The binder covers a mostly helical face of an HPt domain-containing protein from Burkholderiales, where leucine, valine and phenylalanine side chains lie among small polar residues and arginines. Every structure here is a model, and every effect on binding is an estimate that no experiment has tested.

Target sequence: MTASQPAALLDPEAIRRLRELDPSGGNKLLERVVAAFSNSLDRLLPDLARAREGATPDLAVVRHVSHTLKSSSASLGAMALSARCADIETMVRDGRVDGLSEQLDAMLQDIQQVRAALAALL

The starting design, a 70-residue minibinder: SVEEEMRRAERILDEIFEGGEEEGGEFSEEELDLALEYLRYLIRKAKSPDAFLEALHMAAVVQRRRAARQ

A model of the two together, with the target as the first chain:
């Protein structure tokens, strides 16, 4: 076991904690987690795209998407994505929209990387 | 009884999350283990992706609380 690996896209401690919830693998927990996250993205990303179509973004939708992904990404150990979602949620609550589009683009890139990392665990 | 233990676990979870996810509370290792056992049940029985992910989130918070007691 190598304890000196660079920071992982998915926190190994979070993955270990997930495995502890289904130690036999009999509940197929990790597979269910990946499927649930994908299903959540399938609902949230079209809503976000529509929220971004107008001259000003629909901030209630942005806040909802970022809030939901903050929680689900943290539970998966995707801590960089979770932190970005938290920053976006704070921006929206503070009424700050400068740089929001760039942060949302970065969030979407983070999501793609997390999806690939989750698929590799299977 | 199983029902009494489930109700106790629900109260423990309510107290954990009532004060905020990062708030320190005085929960014994046994209380946190009971809460986790109940969450494993909810995870196993979850009928929707949203219920499943919510139970996972709660389990992650309780696991972190348990680790912080060391």
């Amino acid at each position: 076991m190598t304890a000196s690996q660079p920071a992982a896209l998915l926190d190994p401690e979070a993955i270990r904690r997930l495995r502890e919830l289904d130690p036999s693998g009999g509940n197929k927990l990790l597979e269910r987690v990946v499927a649930a996250f994908s299903n959540s993205l399938d609902r949230l990303l079209p809503d976000l795209a529509r929220a971004r179509e107008g001259a000003t973004p629909d901030l209630a939708v942005v806040r909802h998407v970022s809030h939901t992904l903050k929680s689900s990404s943290a539970s998966l150990g995707a801590m960089a994505l979770s932190a970005r979602c938290a920053d976006i949620e704070t921006m929206v609550r503070d009424g700050r929209v400068d740089g929001l589009s760039e942060q949302l683009d970065a969030m979407l890139q983070d999501i793609q990387q997390v999806r690939a990392a989750l698929a590799a665990l299977l | 009884s199983v029902e009494e233990e489930m109700r106790r676990a629900e109260r423990i979870l309510d107290e954990i999350f009532e004060g905020g996810e990062e708030e320190g509370g005085e929960f014994s290792e046994e209380e946190l283990d009971l809460a986790l056992e109940y969450l494993r049940y909810l995870i196993r029985k979850a009928k929707s992706p949203d219920a499943f992910l919510e139970a996972l989130h709660m389990a992650a918070v309780v696991q972190r609380r348990r680790a912080a007691r060391q």

At the outset, the binder's third helix makes most of the contacts, running from target Ala36 and Asn39 across Val33 to Leu21 and Arg17. Each candidate is compared with the parent, the best design up to that point.

The first candidate has phenylalanine in place of binder Arg40, which grazes target Glu20 and Leu21, and leucine in place of Asp50, which forms a salt bridge with target Arg43. With both in place, predicted binding falls sharply, and the parent stays. No reliable complex emerges. The lost salt bridge or the bulky ring could be responsible.

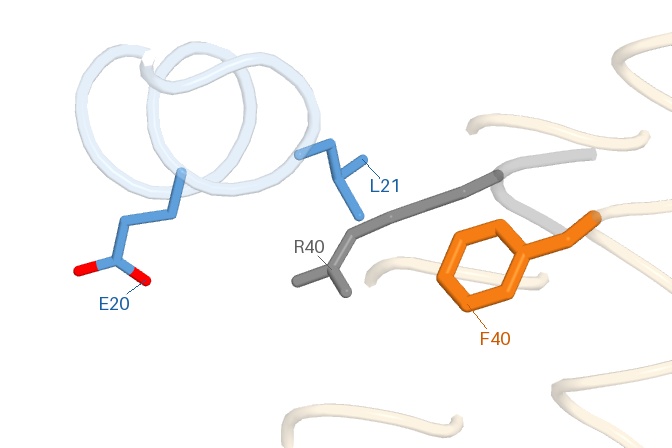
Phenylalanine in place of Arg40 near target Glu20 and Leu21, with the old side chain gray, the new one orange and target residues blue. Each close-up shows one of several predicted models, with close polar atoms joined by dashes; a bond that most other predictions lack is treated as absent in the text.

Next comes glutamine in place of binder Phe52, which lies against target Leu29, Arg32, Val33 and Ala36. The predicted hold on the target is tighter, and this candidate becomes the parent. Gln52 touches only Ala36, but binder Arg40 and Ile43 now reach target Leu29, and Arg44 takes over from Ile43 a backbone hydrogen bond with target Arg32. Removing the ring may let the second helix settle closer.

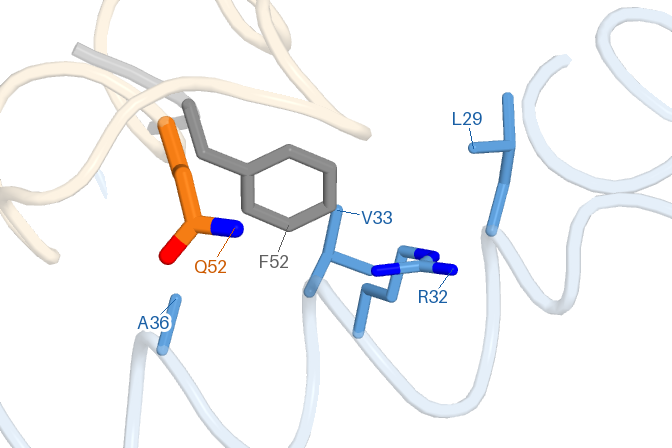
Glutamine in place of Phe52, with target Leu29, Arg32, Val33 and Ala36.

Binder Leu53 rests on target Ala36 and Ser72. If phenylalanine takes its place, the complex is expected to form far less readily, so the mutation is set aside. The ring also reaches target Val33, Phe37, Ser75 and Leu76, but the binder loses the Arg44 hydrogen bond, the Asp50 salt bridge and the contact of Pro49 with target Asn39. In this parent, fitting the ring seems to displace its neighbors.

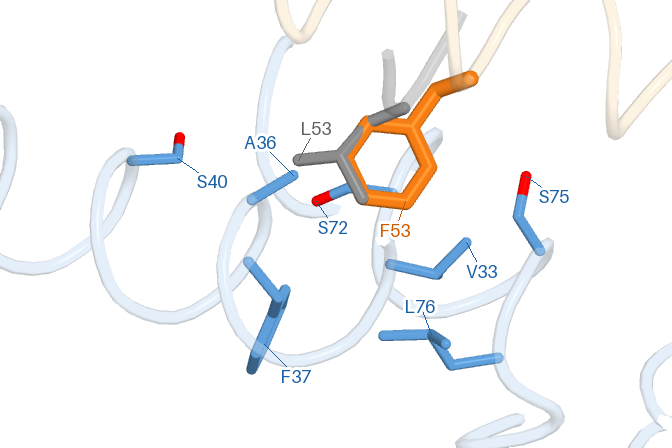
Phenylalanine in place of Leu53, among target Val33, Ala36, Phe37, Ser72, Ser75 and Leu76.

Isoleucine in place of binder Leu36 alters a residue that only brushes target Leu21. The mutation is predicted to be strongly affinity-reducing and is dropped. Ile36 is just as peripheral, while binder Leu56 gains target Leu18 and Arg40 loses Leu29. These shifts hardly explain so large an effect; branching near the backbone may disturb the binder's own helical packing.

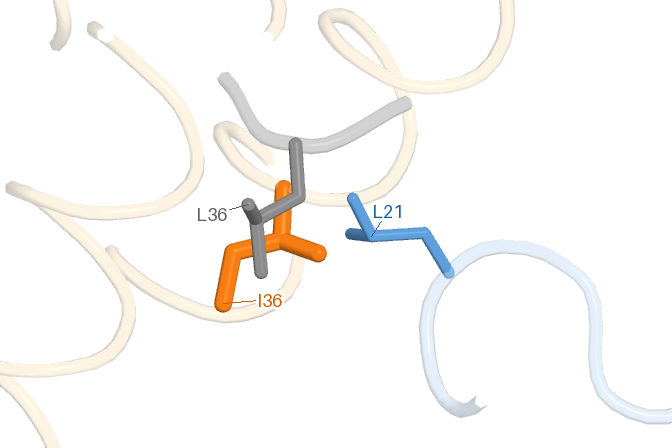
Isoleucine in place of Leu36, beside target Leu21.

Another candidate has tyrosine in place of binder Arg64, which sits near the similarly charged target Arg17. It is predicted to bind far less favorably than the parent, which is retained. Removing a repulsion might seem helpful, but the model finds no dependable placement, and the contacts leave the cause unclear.

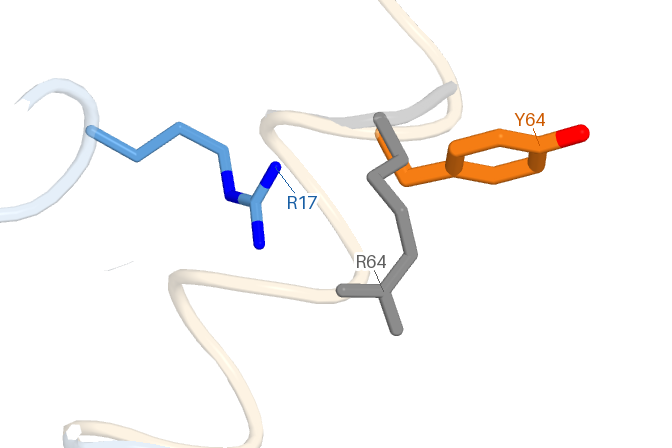
Tyrosine in place of Arg64 near target Arg17, with the variant overlaid on the parent's pose.

Binder Ile43 leans on target Leu29. With lysine in its place, predicted binding drops steeply, and the parent is unchanged. No convincing complex forms in the model. Lysine probably brings an unwelcome charge against a nonpolar patch, close to the positive target Arg32.

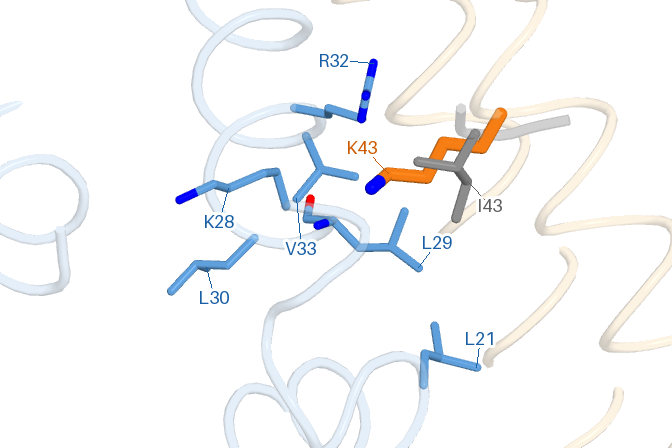
Lysine in place of Ile43, overlaid on the parent's pose, near target Lys28, Leu29, Arg32 and Val33.

The next mutation is valine in place of binder Leu56, which contacts target Val33, Ser75 and Leu76. The computed hold is looser, so leucine stays. Val56 keeps only Val33, and the binder also loses the Arg44 hydrogen bond and the contact of Arg40 with target Leu29. Valine appears too short to span this patch.

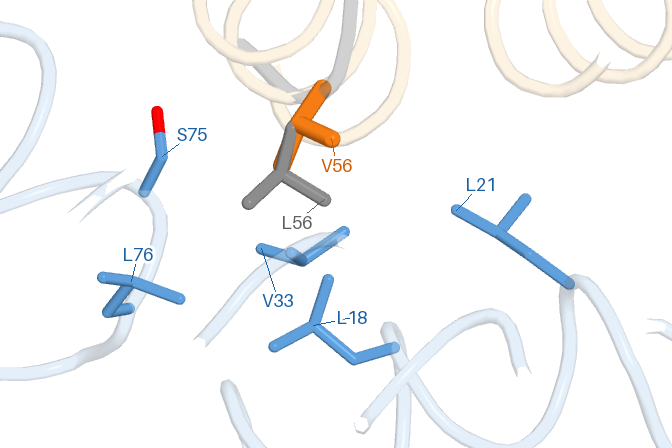
Valine in place of Leu56, with target Leu18, Leu21, Val33, Ser75 and Leu76.

Binder Arg40 now lies on target Leu21 and Leu29. If isoleucine replaces it, the complex is predicted to form more readily, and this candidate becomes the parent. Ile40 keeps both leucines and adds the target's loop residue Asn27, while binder Ile43 gains target Arg32. A compact nonpolar side chain likely suits the leucines better than a long, charged one.

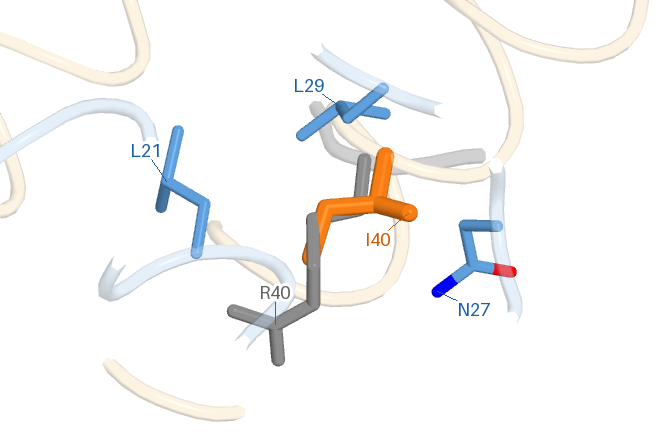
Isoleucine in place of Arg40, with target Leu21, Asn27 and Leu29.

One candidate pairs glutamate in place of binder Asp50, the partner of target Arg43, with phenylalanine in place of Leu56, which covers target Val33, Ser75 and Leu76. The pair is predicted to reduce affinity and is not kept. Glu50 trades the salt bridge for a hydrogen bond to target Ser40 and contact with Thr68. Phe56 adds target Leu18 and Leu21, but binder Ile43 leaves target Arg32 and Val33. The ring may prop the second helix away, though either mutation could carry the cost.

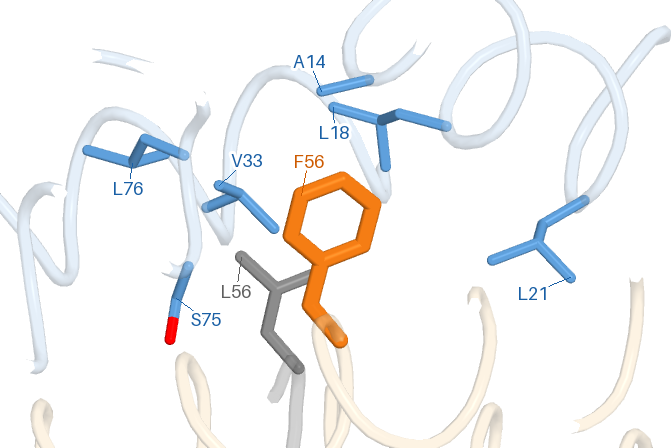
Phenylalanine in place of Leu56, with target Leu18, Leu21, Val33, Ser75 and Leu76.

Glutamine in place of binder Arg44 comes with leucine in place of Gln63. Arg44 touches target Asn27 and Arg32, with a backbone hydrogen bond to the latter; Gln63 touches target Leu21 and Arg17 and hydrogen-bonds to the Arg17 backbone. The variant's modeled binding is much less favorable than the parent's, and it is discarded. Its placement is uncertain. Leucine cannot make the Gln63 side-chain hydrogen bond, a plausible cause that cannot be separated from the loss of Arg44.

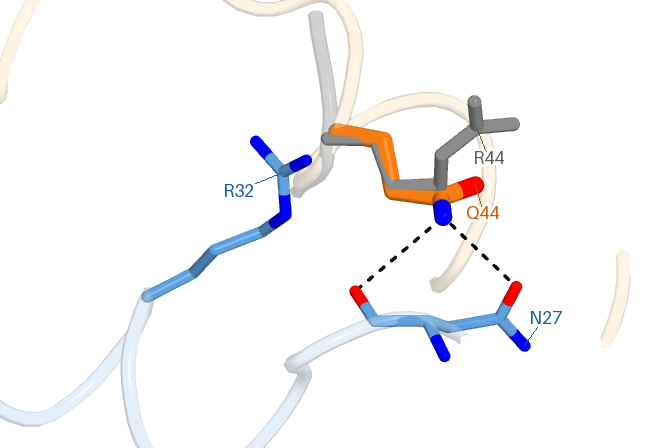
Glutamine in place of Arg44, with target Asn27 and Arg32.

The following candidate has arginine in place of binder Ile40, which meets target Leu21, Asn27 and Leu29, and phenylalanine in place of His57, which skims target Ser71 and Ser75. With these in place, predicted binding falls a long way, and the parent stands. No trustworthy complex appears. Since the previous parent docks with Arg40 and otherwise differs only at position 57, the phenylalanine probably contributes, perhaps fitting poorly beside the serines.

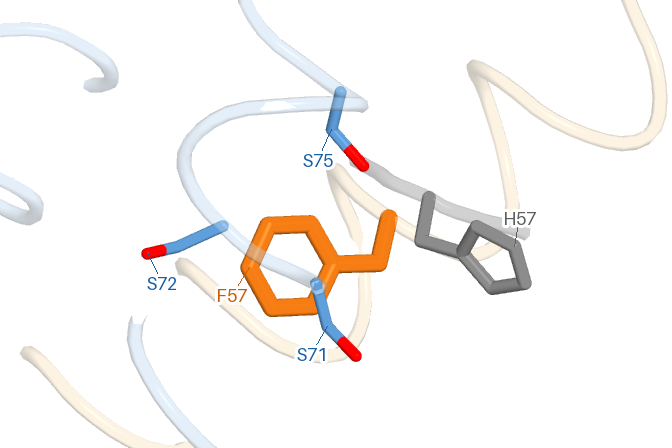
Phenylalanine in place of His57, with target Ser71, Ser72 and Ser75.

Glutamate in place of binder Arg44, the neighbor of target Asn27 and Arg32, is combined with histidine in place of Arg64, which has no consistent target contact in this parent. The predicted hold is much looser, and neither is adopted. Glutamate might be expected to attract Arg32, yet the model yields no credible arrangement. The long arginine's packing may matter more than its charge, although His64 could also be responsible.

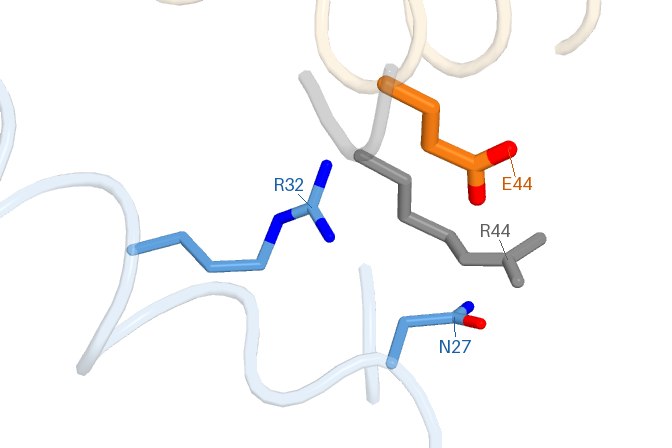
Glutamate in place of Arg44, with target Asn27 and Arg32.

Binder Ala59 lightly touches target Leu21, while Arg64 has no steady partner. If leucine replaces Ala59 and asparagine replaces Arg64, the complex is expected to form about as readily, so the parent stays. Leu59 sits against Leu21, and Asn64 hydrogen-bonds to target Arg17. However, binder Ile40 loses target Leu29, Pro49 loses target Ser40, and the Arg44 hydrogen bond disappears. Gains and losses seem to cancel.

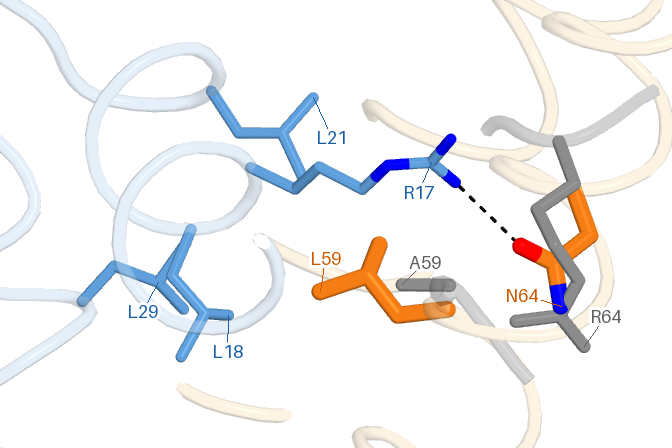
Leucine in place of Ala59 and asparagine in place of Arg64, with target Arg17, Leu18, Leu21 and Leu29.

Valine in place of binder Gln52, which touches target Ala36, accompanies phenylalanine in place of Leu53, which contacts target Ala36, Phe37 and Ser72. The pair is predicted to enhance affinity, and this candidate becomes the parent. Val52 adds target Val33, and Phe53 adds Val33, Ser75 and Leu76. Binder Leu56 shifts from target Leu76 to Leu18, Ile40 loses Leu29, and Ile43 loses Val33. Phe53 reaches the same residues as in its earlier, unfavorable appearance, so context likely makes the difference: Val52, Ile40 or both may help accommodate it. Valine is never tested alone.

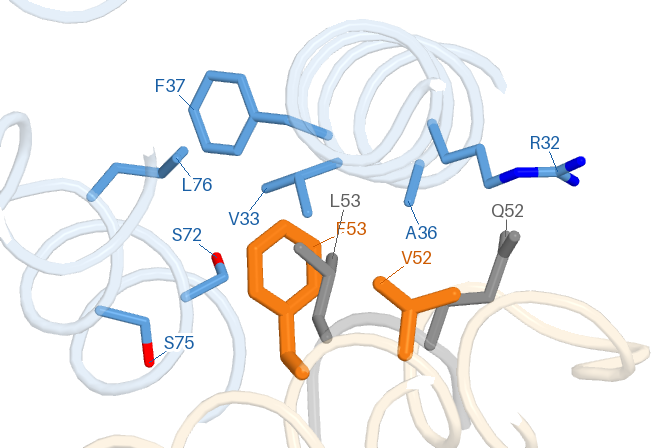
Valine in place of Gln52 and phenylalanine in place of Leu53, with target Val33, Ala36, Phe37, Ser72, Ser75 and Leu76.

Tyrosine in place of binder Arg44, which lies along target Asn27 and Arg32, is tried with arginine in place of Ala59, now resting on target Leu21. This variant is predicted to bind less favorably than the parent and is not carried forward. Tyr44 contacts target Asn27 and Leu29 and makes a backbone hydrogen bond with Arg32, and Arg59 still meets Leu21. But binder Ile40 loses Asn27, and Gln63 loses both Leu21 and its hydrogen bond to target Arg17. Arg59 may crowd Gln63, though its effect is not isolated.

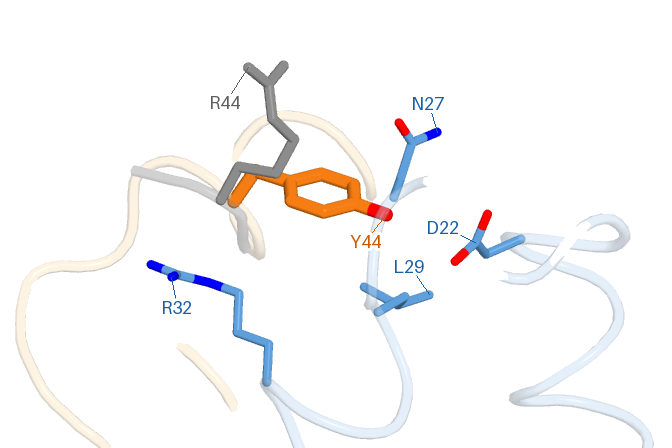
Tyrosine in place of Arg44, with target Asp22, Asn27, Leu29 and Arg32.

Binder Ala60 makes no lasting contact with the target. With leucine in its place, predicted binding stays about level, and the parent is kept. Leu60 reaches target Ser75 as binder Phe53 loses it, apparently exchanging one contact for another.

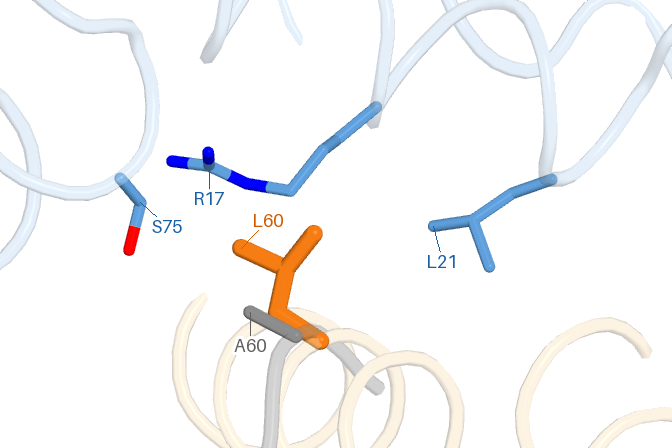
Leucine in place of Ala60, with target Arg17, Leu21 and Ser75.

The best design overall carries isoleucine in place of Arg40, valine in place of Phe52 and phenylalanine in place of Leu53. Its predicted binding is far better than that of the starting design, and its interface is modeled with confidence.

Final sequence: SVEEEMRRAERILDEIFEGGEEEGGEFSEEELDLALEYLIYLIRKAKSPDAVFEALHMAAVVQRRRAARQ

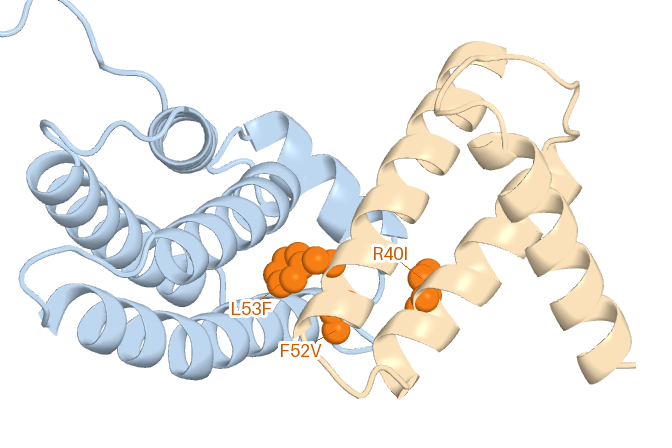
The whole final complex, with the target pale blue, the binder pale orange and side chains that differ from the start as orange spheres.

Against this target, the predictions favor a nonpolar center with carefully matched side-chain sizes. Binder Phe53 spans target Val33, Ala36, Phe37, Ser72, Ser75 and Leu76, but is favored only in the design that also has Val52 and Ile40. Position 52 does better with something smaller than phenylalanine, and position 56 prefers leucine to the shorter valine. On the second helix, isoleucines at 40 and 43 suit the patch around target Leu21, Asn27 and Leu29.

At the edges, the predictions favor keeping binder Pro49 against target Ala36, Asn39 and Ser40, Gln63 for its hydrogen bond to the target Arg17 backbone, and Arg44 along target Asn27 and Arg32. That evidence is weaker, since Pro49 is never varied and the other two change only in pairs. Leucine at 59 or 60 is tolerated without evident gain. The models argue against lysine at 43, isoleucine at 36, tyrosine at 64 and probably phenylalanine at 57, and against added bulk that wins local contacts at the expense of the rest of the interface.